Engineer: The target is a PLAT domain-containing protein from Bacteroidota, possibly just one domain of it: MKKHFTKLIKSGGRLREFNFRKLASPNDNLFHVDVSDDRGNRIIFKVKKDNGSWKIEETGLPKWVYEVEDSLREAIEE

The starting antibody Fv is: VH: QVQLVQSGAEVKKPGSSVKVSCKASGGIFTEYKIHWVRQAPGQGLEWIGRILPAIDGTNYNQKFKGRATITADKSTSTAYMELSSLRSEDTAVYYCAREPLDDDDDFEYWGQGTLVTVSS VL: QIQLTQSPSSLSASVGDRVTITCSASSSGILRYWYQQKPGKAPKAWIYYIDNLASGVPSRFSGSGSGTDYTLTISSLQPEDFATYYCQQRGGNTGTFGGGTKVEIK

The predicted pose of the binder on its target:
Amino acid sequence: MKKHFTKLIKSGGRLREFNFRKLASPNDNLFHVDVSDDRGNRIIFKVKKDNGSWKIEETGLPKWVYEVEDSLREAIEE
Amino acid sequence: QVQLVQSGAEVKKPGSSVKVSCKASGGIFTEYKIHWVRQAPGQGLEWIGRILPAIDGTNYNQKFKGRATITADKSTSTAYMELSSLRSEDTAVYYCAREPLDDDDDFEYWGQGTLVTVSS
Amino acid sequence: QIQLTQSPSSLSASVGDRVTITCSASSSGILRYWYQQKPGKAPKAWIYYIDNLASGVPSRFSGSGSGTDYTLTISSLQPEDFATYYCQQRGGNTGTFGGGTKVEIK
């Protein structure tokens, strides 16, 4: 499993840089992910594996982040 | 193989600007990030910022926001770092360095460094 | 902002000594890189992702650590190991360095 990598993912009509960083955790089940919005503000969130599936942990992120949850999971599982 | 070649040394006056270039050869320019790091005489390494040329995506050390501008020209495989409102504390060797996008065992390559001296 | 504190800032040791350099982060993260720098030269990547040696790095070097505390160890110091060593934590869009540790051969 990759520990630190970048994927370009189309999200909200725009190709965006998603940066993945594995966090030290008891079960190796946690990533920090960051992406910039259209104004350059950095959005940082966690993706956690629960019951065999990688899911975004936070609520209240922009809709275009949630729209690519499957792509985030695929990037982690490569 | 992979090589990063930087522009030559510069002597600048306080209040002016400097623009350092970093020409990459070897590999595909849009598959890497380019970082800029500086080192003042006798001091440690200080990260300035970086660019992902594929999307012109930049990020800066907050210390340098408003003064540093990092750009890339994909047609020449060249990254640039411009620092404005120069002060004597900006005297340093400026390095560019390459980061691959994938988590593999390839290591970051560094340019040879560009000495920028800021003095009256 | 993550801050990296290296210790010691400098040391002198004899050929053959075991040398340990530490790097402490202000918050949990994955320490990604160690660099070796000799005077007048650009830094060289030395250890990546905590404990992976760069190509050509002698096996007397090792890295370890977890959470906030990381180490670089030289099991038997050699004359060519005289250099300054930096730790770095790189996030997806950041690149914080420690203050460096200068190793001098006595």

Where do they meet?

Analyst: Mostly along the target's strands. HC K33 and HC R50 form salt bridges with target E17, HC L101 pairs backbones with target T6, and the light chain touches target H4 and R42. Binder residues carry HC or LC, for heavy or light chain, numbered sequentially along each; unprefixed residues are the target's. All structures and outcomes here are predictions, with no experiments behind them.

Engineer: What do HC L101H and HC D102K do in CDR-H3?

Analyst: They are predicted to diminish binding sharply, so the start remains the baseline, our best design so far. Originally HC L101 rests against T6 and HC D102 pairs with K2. Lysine could repel K2, but the variant has no reliable pose to check.

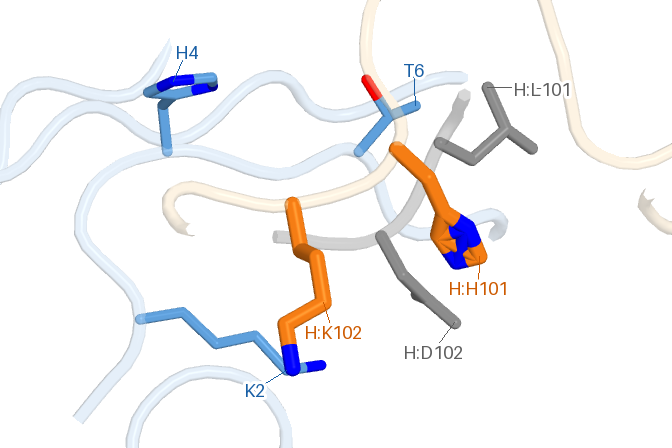
HC L101H and HC D102K near K2, H4 and T6, with old side chains gray, new ones orange and target residues blue. In every panel, a dashed line is a polar contact in that particular model; the text goes by what most predictions agree on, which may be fewer bonds.

Engineer: How about HC L52R with LC N93L?

Analyst: That variant is far less likely to bind, by the model, and is dropped. In the baseline, HC L52 lies against E17 and LC N93 against R42. The new pose is uncertain, though arginine might crowd the positive charges already around E17.

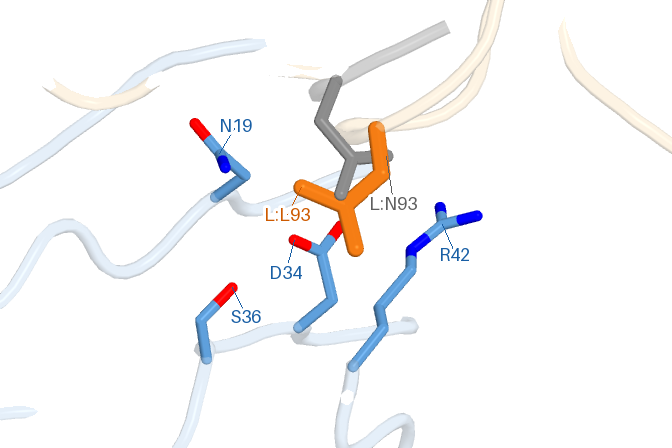
LC N93L, laid onto the earlier pose, near N19, D34, S36 and R42.

Engineer: And LC I30L with LC G92L?

Analyst: These are predicted to be harmless, and the baseline stays. LC L30 gains contact with R21, and LC L92 reaches D34 and I44, where glycine only grazed the surface. Extra contact alone need not help.

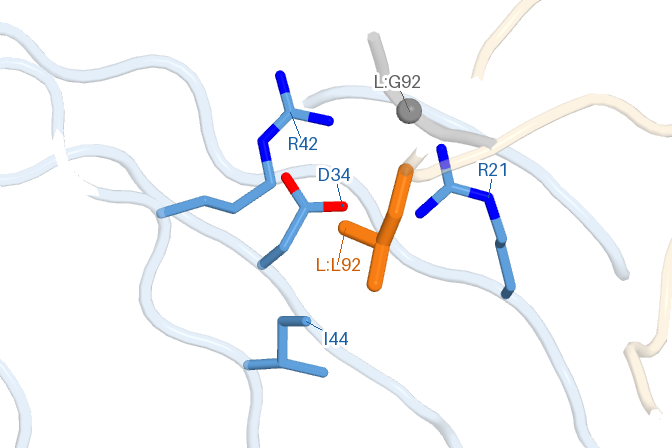
LC G92L near D34 and I44, with the old binder laid onto the new pose.

Engineer: What about HC K33F with LC G92F?

Analyst: It is a poorer predicted binder, so we discard it. Phenylalanine cannot reproduce HC K33's salt bridge to E17 or its hydrogen bonds to T6 and N19. That is a plausible cause, but the pose is unreliable and LC F92 may contribute.

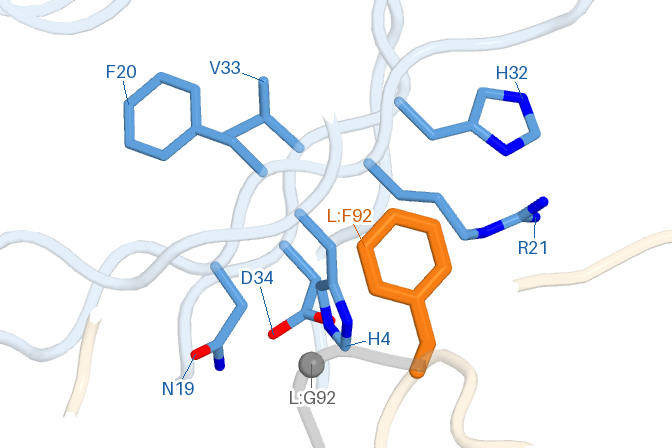
LC G92F near N19, R21 and D34.

Engineer: How do LC G29D and LC G91Y fare?

Analyst: They are predicted to boost binding, and both enter the baseline. Where glycine made little contact, LC Y91 in CDR-L3 lies against R21, R42 and I44, its backbone hydrogen-bonding to R42. LC D29 only brushes R21, though its charge may suit that arginine.

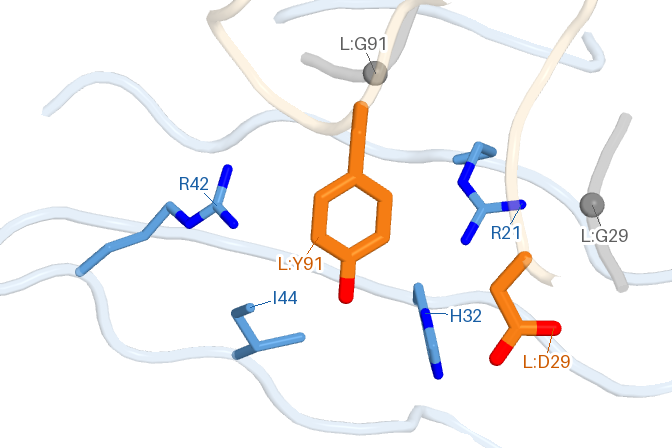
LC G91Y and LC G29D near R21, H32, R42 and I44.

Engineer: What about HC A54V with HC L101V?

Analyst: The pair is predicted to be harmful and is left out. HC V54 makes fuller contact with L8, and HC V101 retains leucine's packing and backbone bond with T6, so the contacts don't explain the decline.

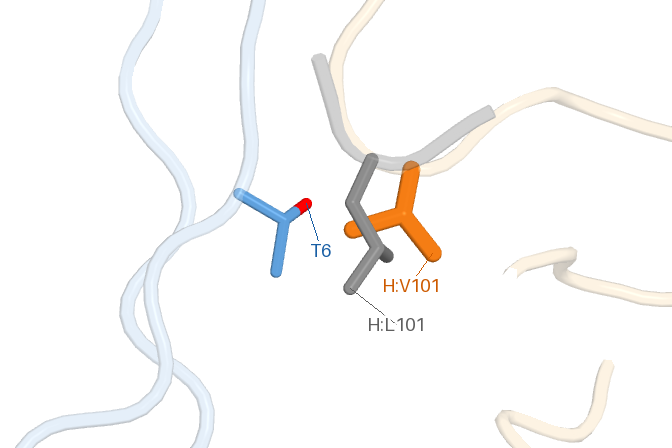
HC L101V beside T6.

Engineer: And HC D102A with HC D105T?

Analyst: Predicted binding hardly moves, and the baseline stands. Alanine gives up the K2 salt bridge, and threonine loses a faint touch on H4. That bridge appears dispensable.

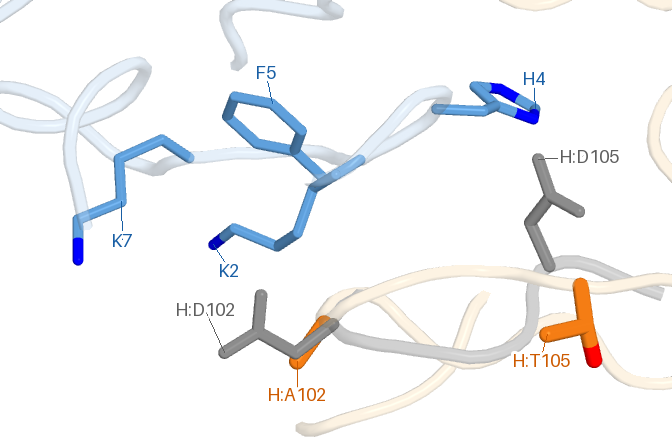
HC D102A and HC D105T near K2, H4, F5 and K7.

Engineer: What happens with HC D105E and LC Y91S?

Analyst: The variant is about as likely to bind, by the model, and isn't adopted. HC E105 finds no lasting partner, while LC S91 loses tyrosine's packing and backbone bond. This cautions against crediting the ring alone for the earlier gain.

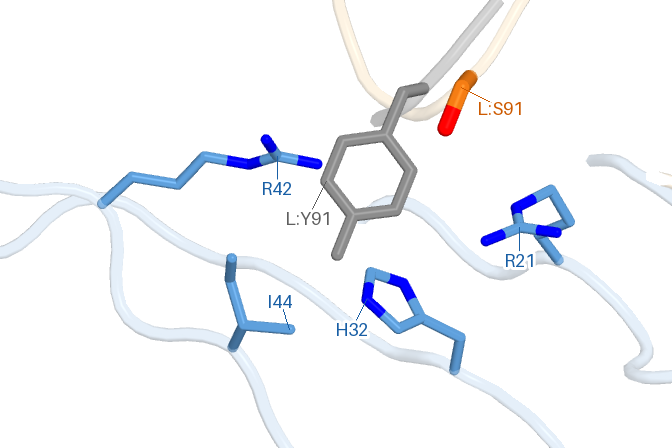
LC Y91S near R21, R42 and I44.

Engineer: And LC D29V with LC L31P, in CDR-L1?

Analyst: They are predicted to be harmless, leaving the baseline unchanged. Proline loses leucine's contacts with H4 and R21, while valine reaches L23 and CDR-L3 gains hydrogen bonds to H32 and R42. These shifts may cancel.

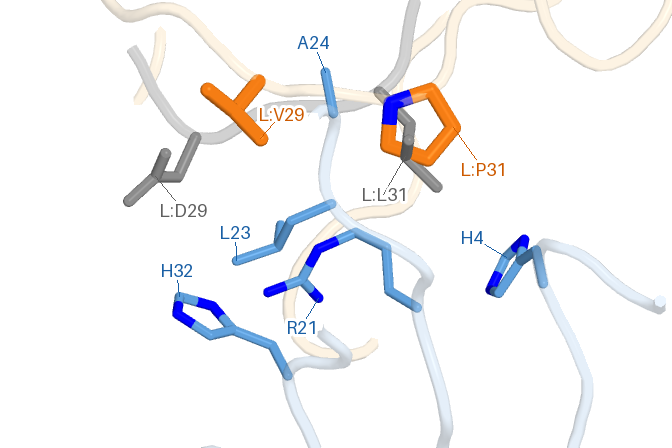
LC D29V and LC L31P near H4, R21 and L23.

Engineer: How about HC L52Y with LC D29Q?

Analyst: It is a comparable predicted binder, so neither swap is kept. Tyrosine adds T6 and L8 to leucine's E17 contact, but HC L101 loses its packing and backbone bond with T6, perhaps offsetting that. LC Q29 makes no stable contact.

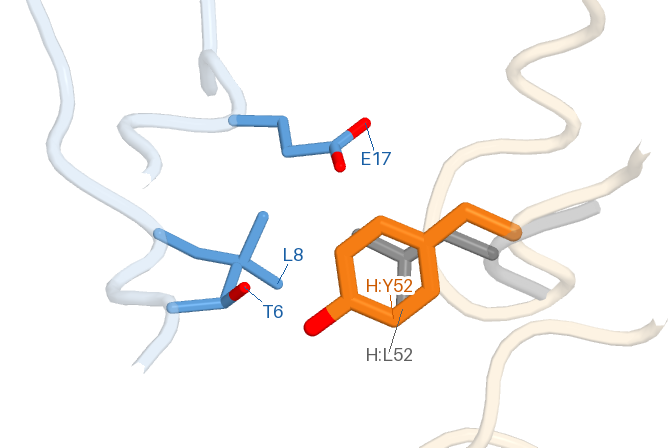
HC L52Y near T6, L8 and E17.

Engineer: And HC L52F with HC F107G?

Analyst: This variant is more likely to bind, by the model, and becomes the baseline. HC F52 in CDR-H2 also spans T6, L8 and E17, while HC L101 keeps its hold on T6. Broader packing may explain the gain. HC 107 has no lasting target contact either way, but glycine could alter the loop.

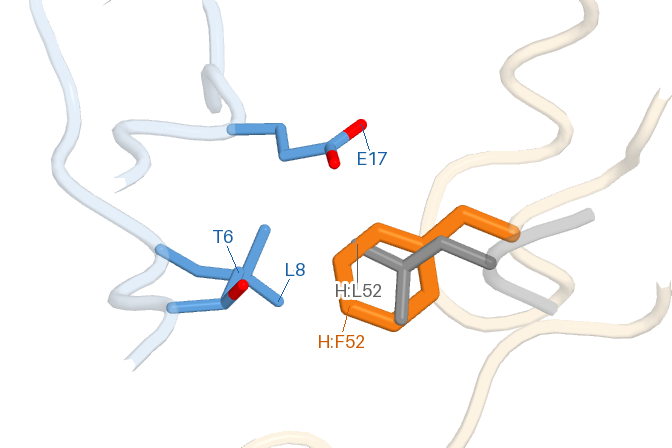
HC L52F near T6, L8 and E17.

Engineer: What do HC L101N and LC D29I do?

Analyst: They are predicted to be very harmful and are rejected. Asparagine only skims T6, losing the backbone bond, and isoleucine removes the R21 salt bridge that LC D29 makes in this baseline. Earlier replacements of LC D29 were tolerated, so suspicion leans toward HC 101.

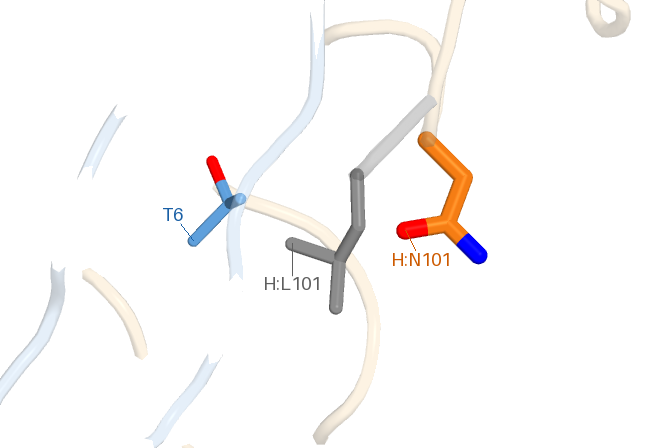
HC L101N beside T6.

Engineer: What about HC D102Q with LC N93H?

Analyst: The predicted effect is neutral, and the baseline holds. Histidine trades a faint R42 contact for hydrogen bonds to E17, N19 and S36. Glutamine still touches K2 and F5, but the salt bridges to K2 and, from LC D29, to R21 disappear, possibly balancing the gains.

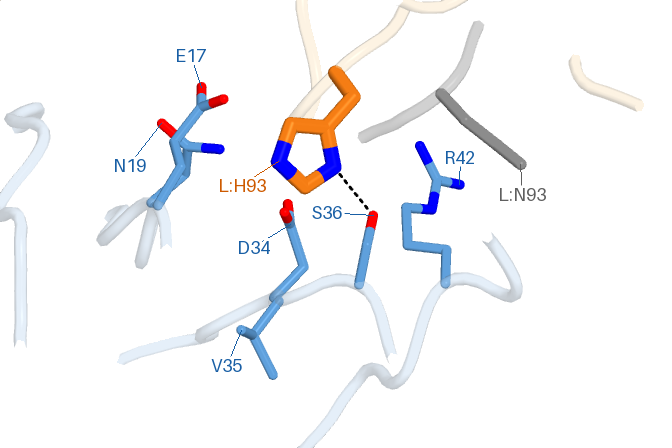
LC N93H near E17, N19 and S36, with the old binder laid onto the new pose.

Engineer: And HC D102S with LC Y91D?

Analyst: These are predicted to be helpful, and both carry forward. LC D91 exchanges tyrosine's packing on R21 and R42 for a salt bridge and backbone hydrogen bond to R42. Serine gives up the K2 bridge, while HC D104 settles against K2 and LC Y49 gains contacts with K3 and the K22 backbone. Charge pairing seems more valuable at R42 than at K2.

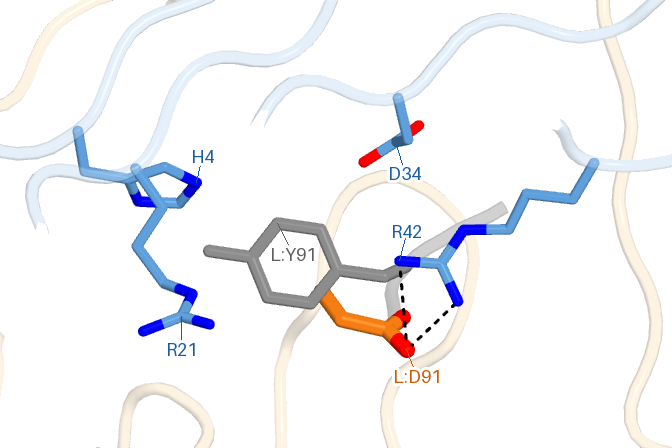
LC Y91D near R21, D34 and R42.

Engineer: How do HC R50E and LC N52S fare?

Analyst: They make a much poorer predicted binder, which is set aside. Glutamate puts a negative charge beside E17, where arginine formed a salt bridge, and HC K33 loses its hydrogen bonds to T6 and N19. LC 52 stays marginal, so repulsion is the likelier cause.

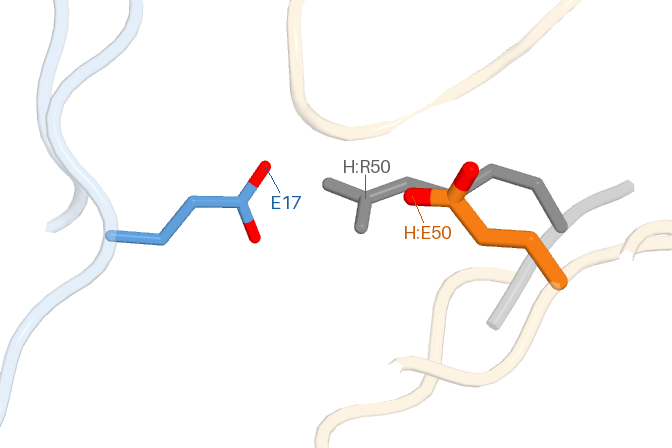
HC R50E beside E17.

Engineer: What about LC D29V with LC D91Y?

Analyst: They are predicted to diminish binding, so both aspartates stay. Tyrosine contacts R21 and hydrogen-bonds to H32 but forfeits both bonds to R42, and valine loses a light touch on R21. This supports an acid at LC 91 without isolating it.

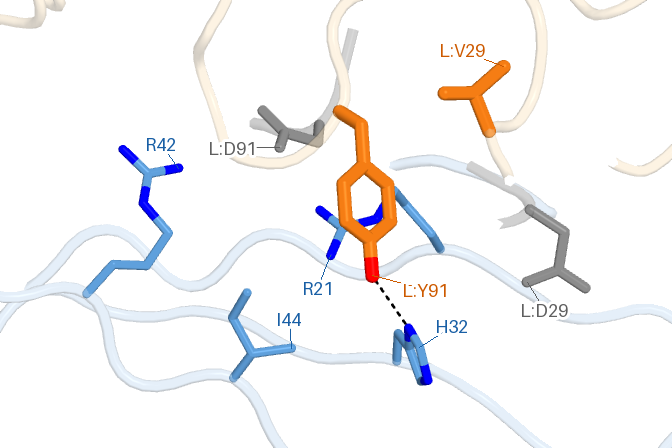
LC D91Y and LC D29V near R21, H32 and R42.

Engineer: And HC F52M with LC G92A?

Analyst: By the model, that variant is much less likely to bind, and we keep the baseline. Methionine retains L8 and E17 but misses T6. Alanine presses against N19, and neighboring LC D91 loses its backbone bond to R42. Either swap could be responsible.

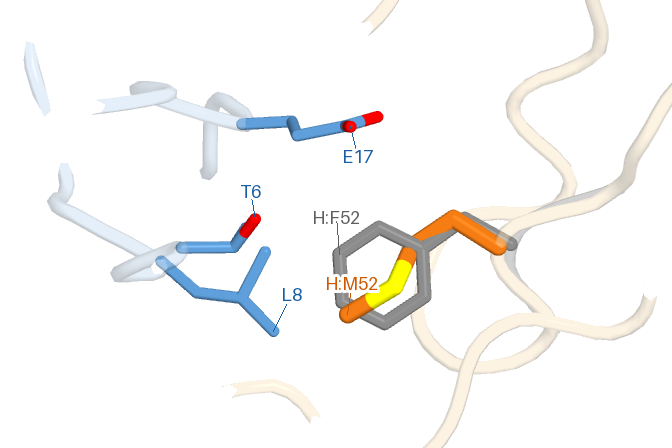
HC F52M near T6, L8 and E17.

Engineer: What happens with HC D104Q and LC Y33G?

Analyst: The pair is predicted to be harmless but isn't adopted. Glutamine lies against K2 as aspartate did, suggesting charge is optional there. LC 33 has no stable target contact before or after.

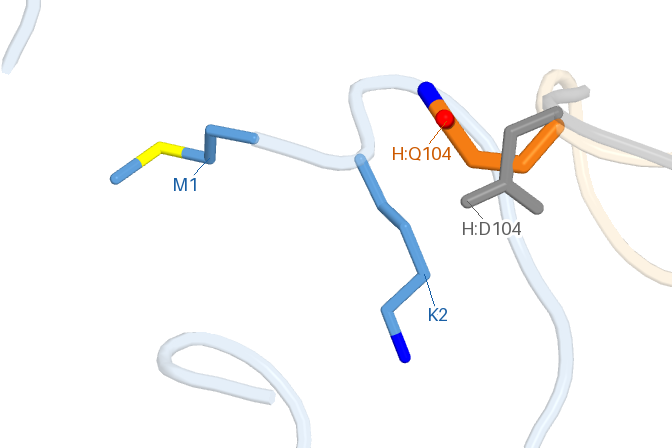
HC D104Q near M1 and K2.

Engineer: Which design comes out best?

Analyst: The one carrying HC L52F, HC D102S, HC F107G, LC G29D and LC G91D. It is a far better predicted binder than the start, with a confidently modelled interface: VH: QVQLVQSGAEVKKPGSSVKVSCKASGGIFTEYKIHWVRQAPGQGLEWIGRIFPAIDGTNYNQKFKGRATITADKSTSTAYMELSSLRSEDTAVYYCAREPLSDDDDGEYWGQGTLVTVSS VL: QIQLTQSPSSLSASVGDRVTITCSASSSDILRYWYQQKPGKAPKAWIYYIDNLASGVPSRFSGSGSGTDYTLTISSLQPEDFATYYCQQRDGNTGTFGGGTKVEIK

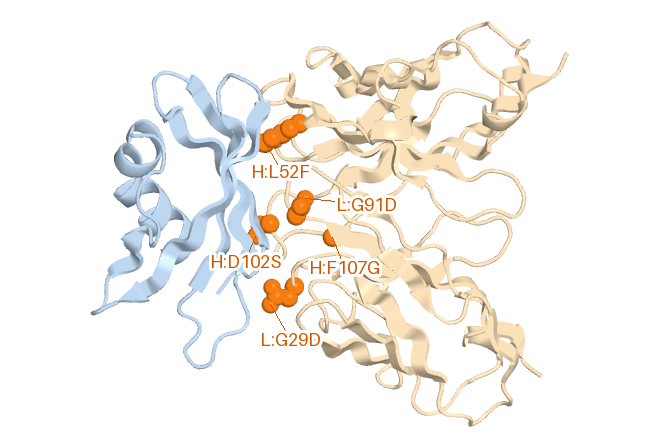
The final complex, with the target pale blue, the binder pale orange and side chains that differ from the start as orange spheres.

Engineer: So what does this target want from a binder?

Analyst: Every variant pairs two swaps, so single-position lessons are inferences. The predictions favor positive side chains at HC 33 and HC 50 around E17, and an acid at LC 91 facing R42. They favor phenylalanine at HC 52 across T6, L8 and E17, alongside HC I55, and leucine at HC 101, pairing backbones with T6. HC D103 bonds to the K3 and H4 backbone and LC Y49 to that of K22, though neither is varied.

Charge pairing with K2 looks optional. The predictions argue against an acid beside E17, against replacing HC K33 or HC L101, and against arginine or methionine at HC 52. They favor added contacts that leave the bonds to T6, E17 and R42 intact.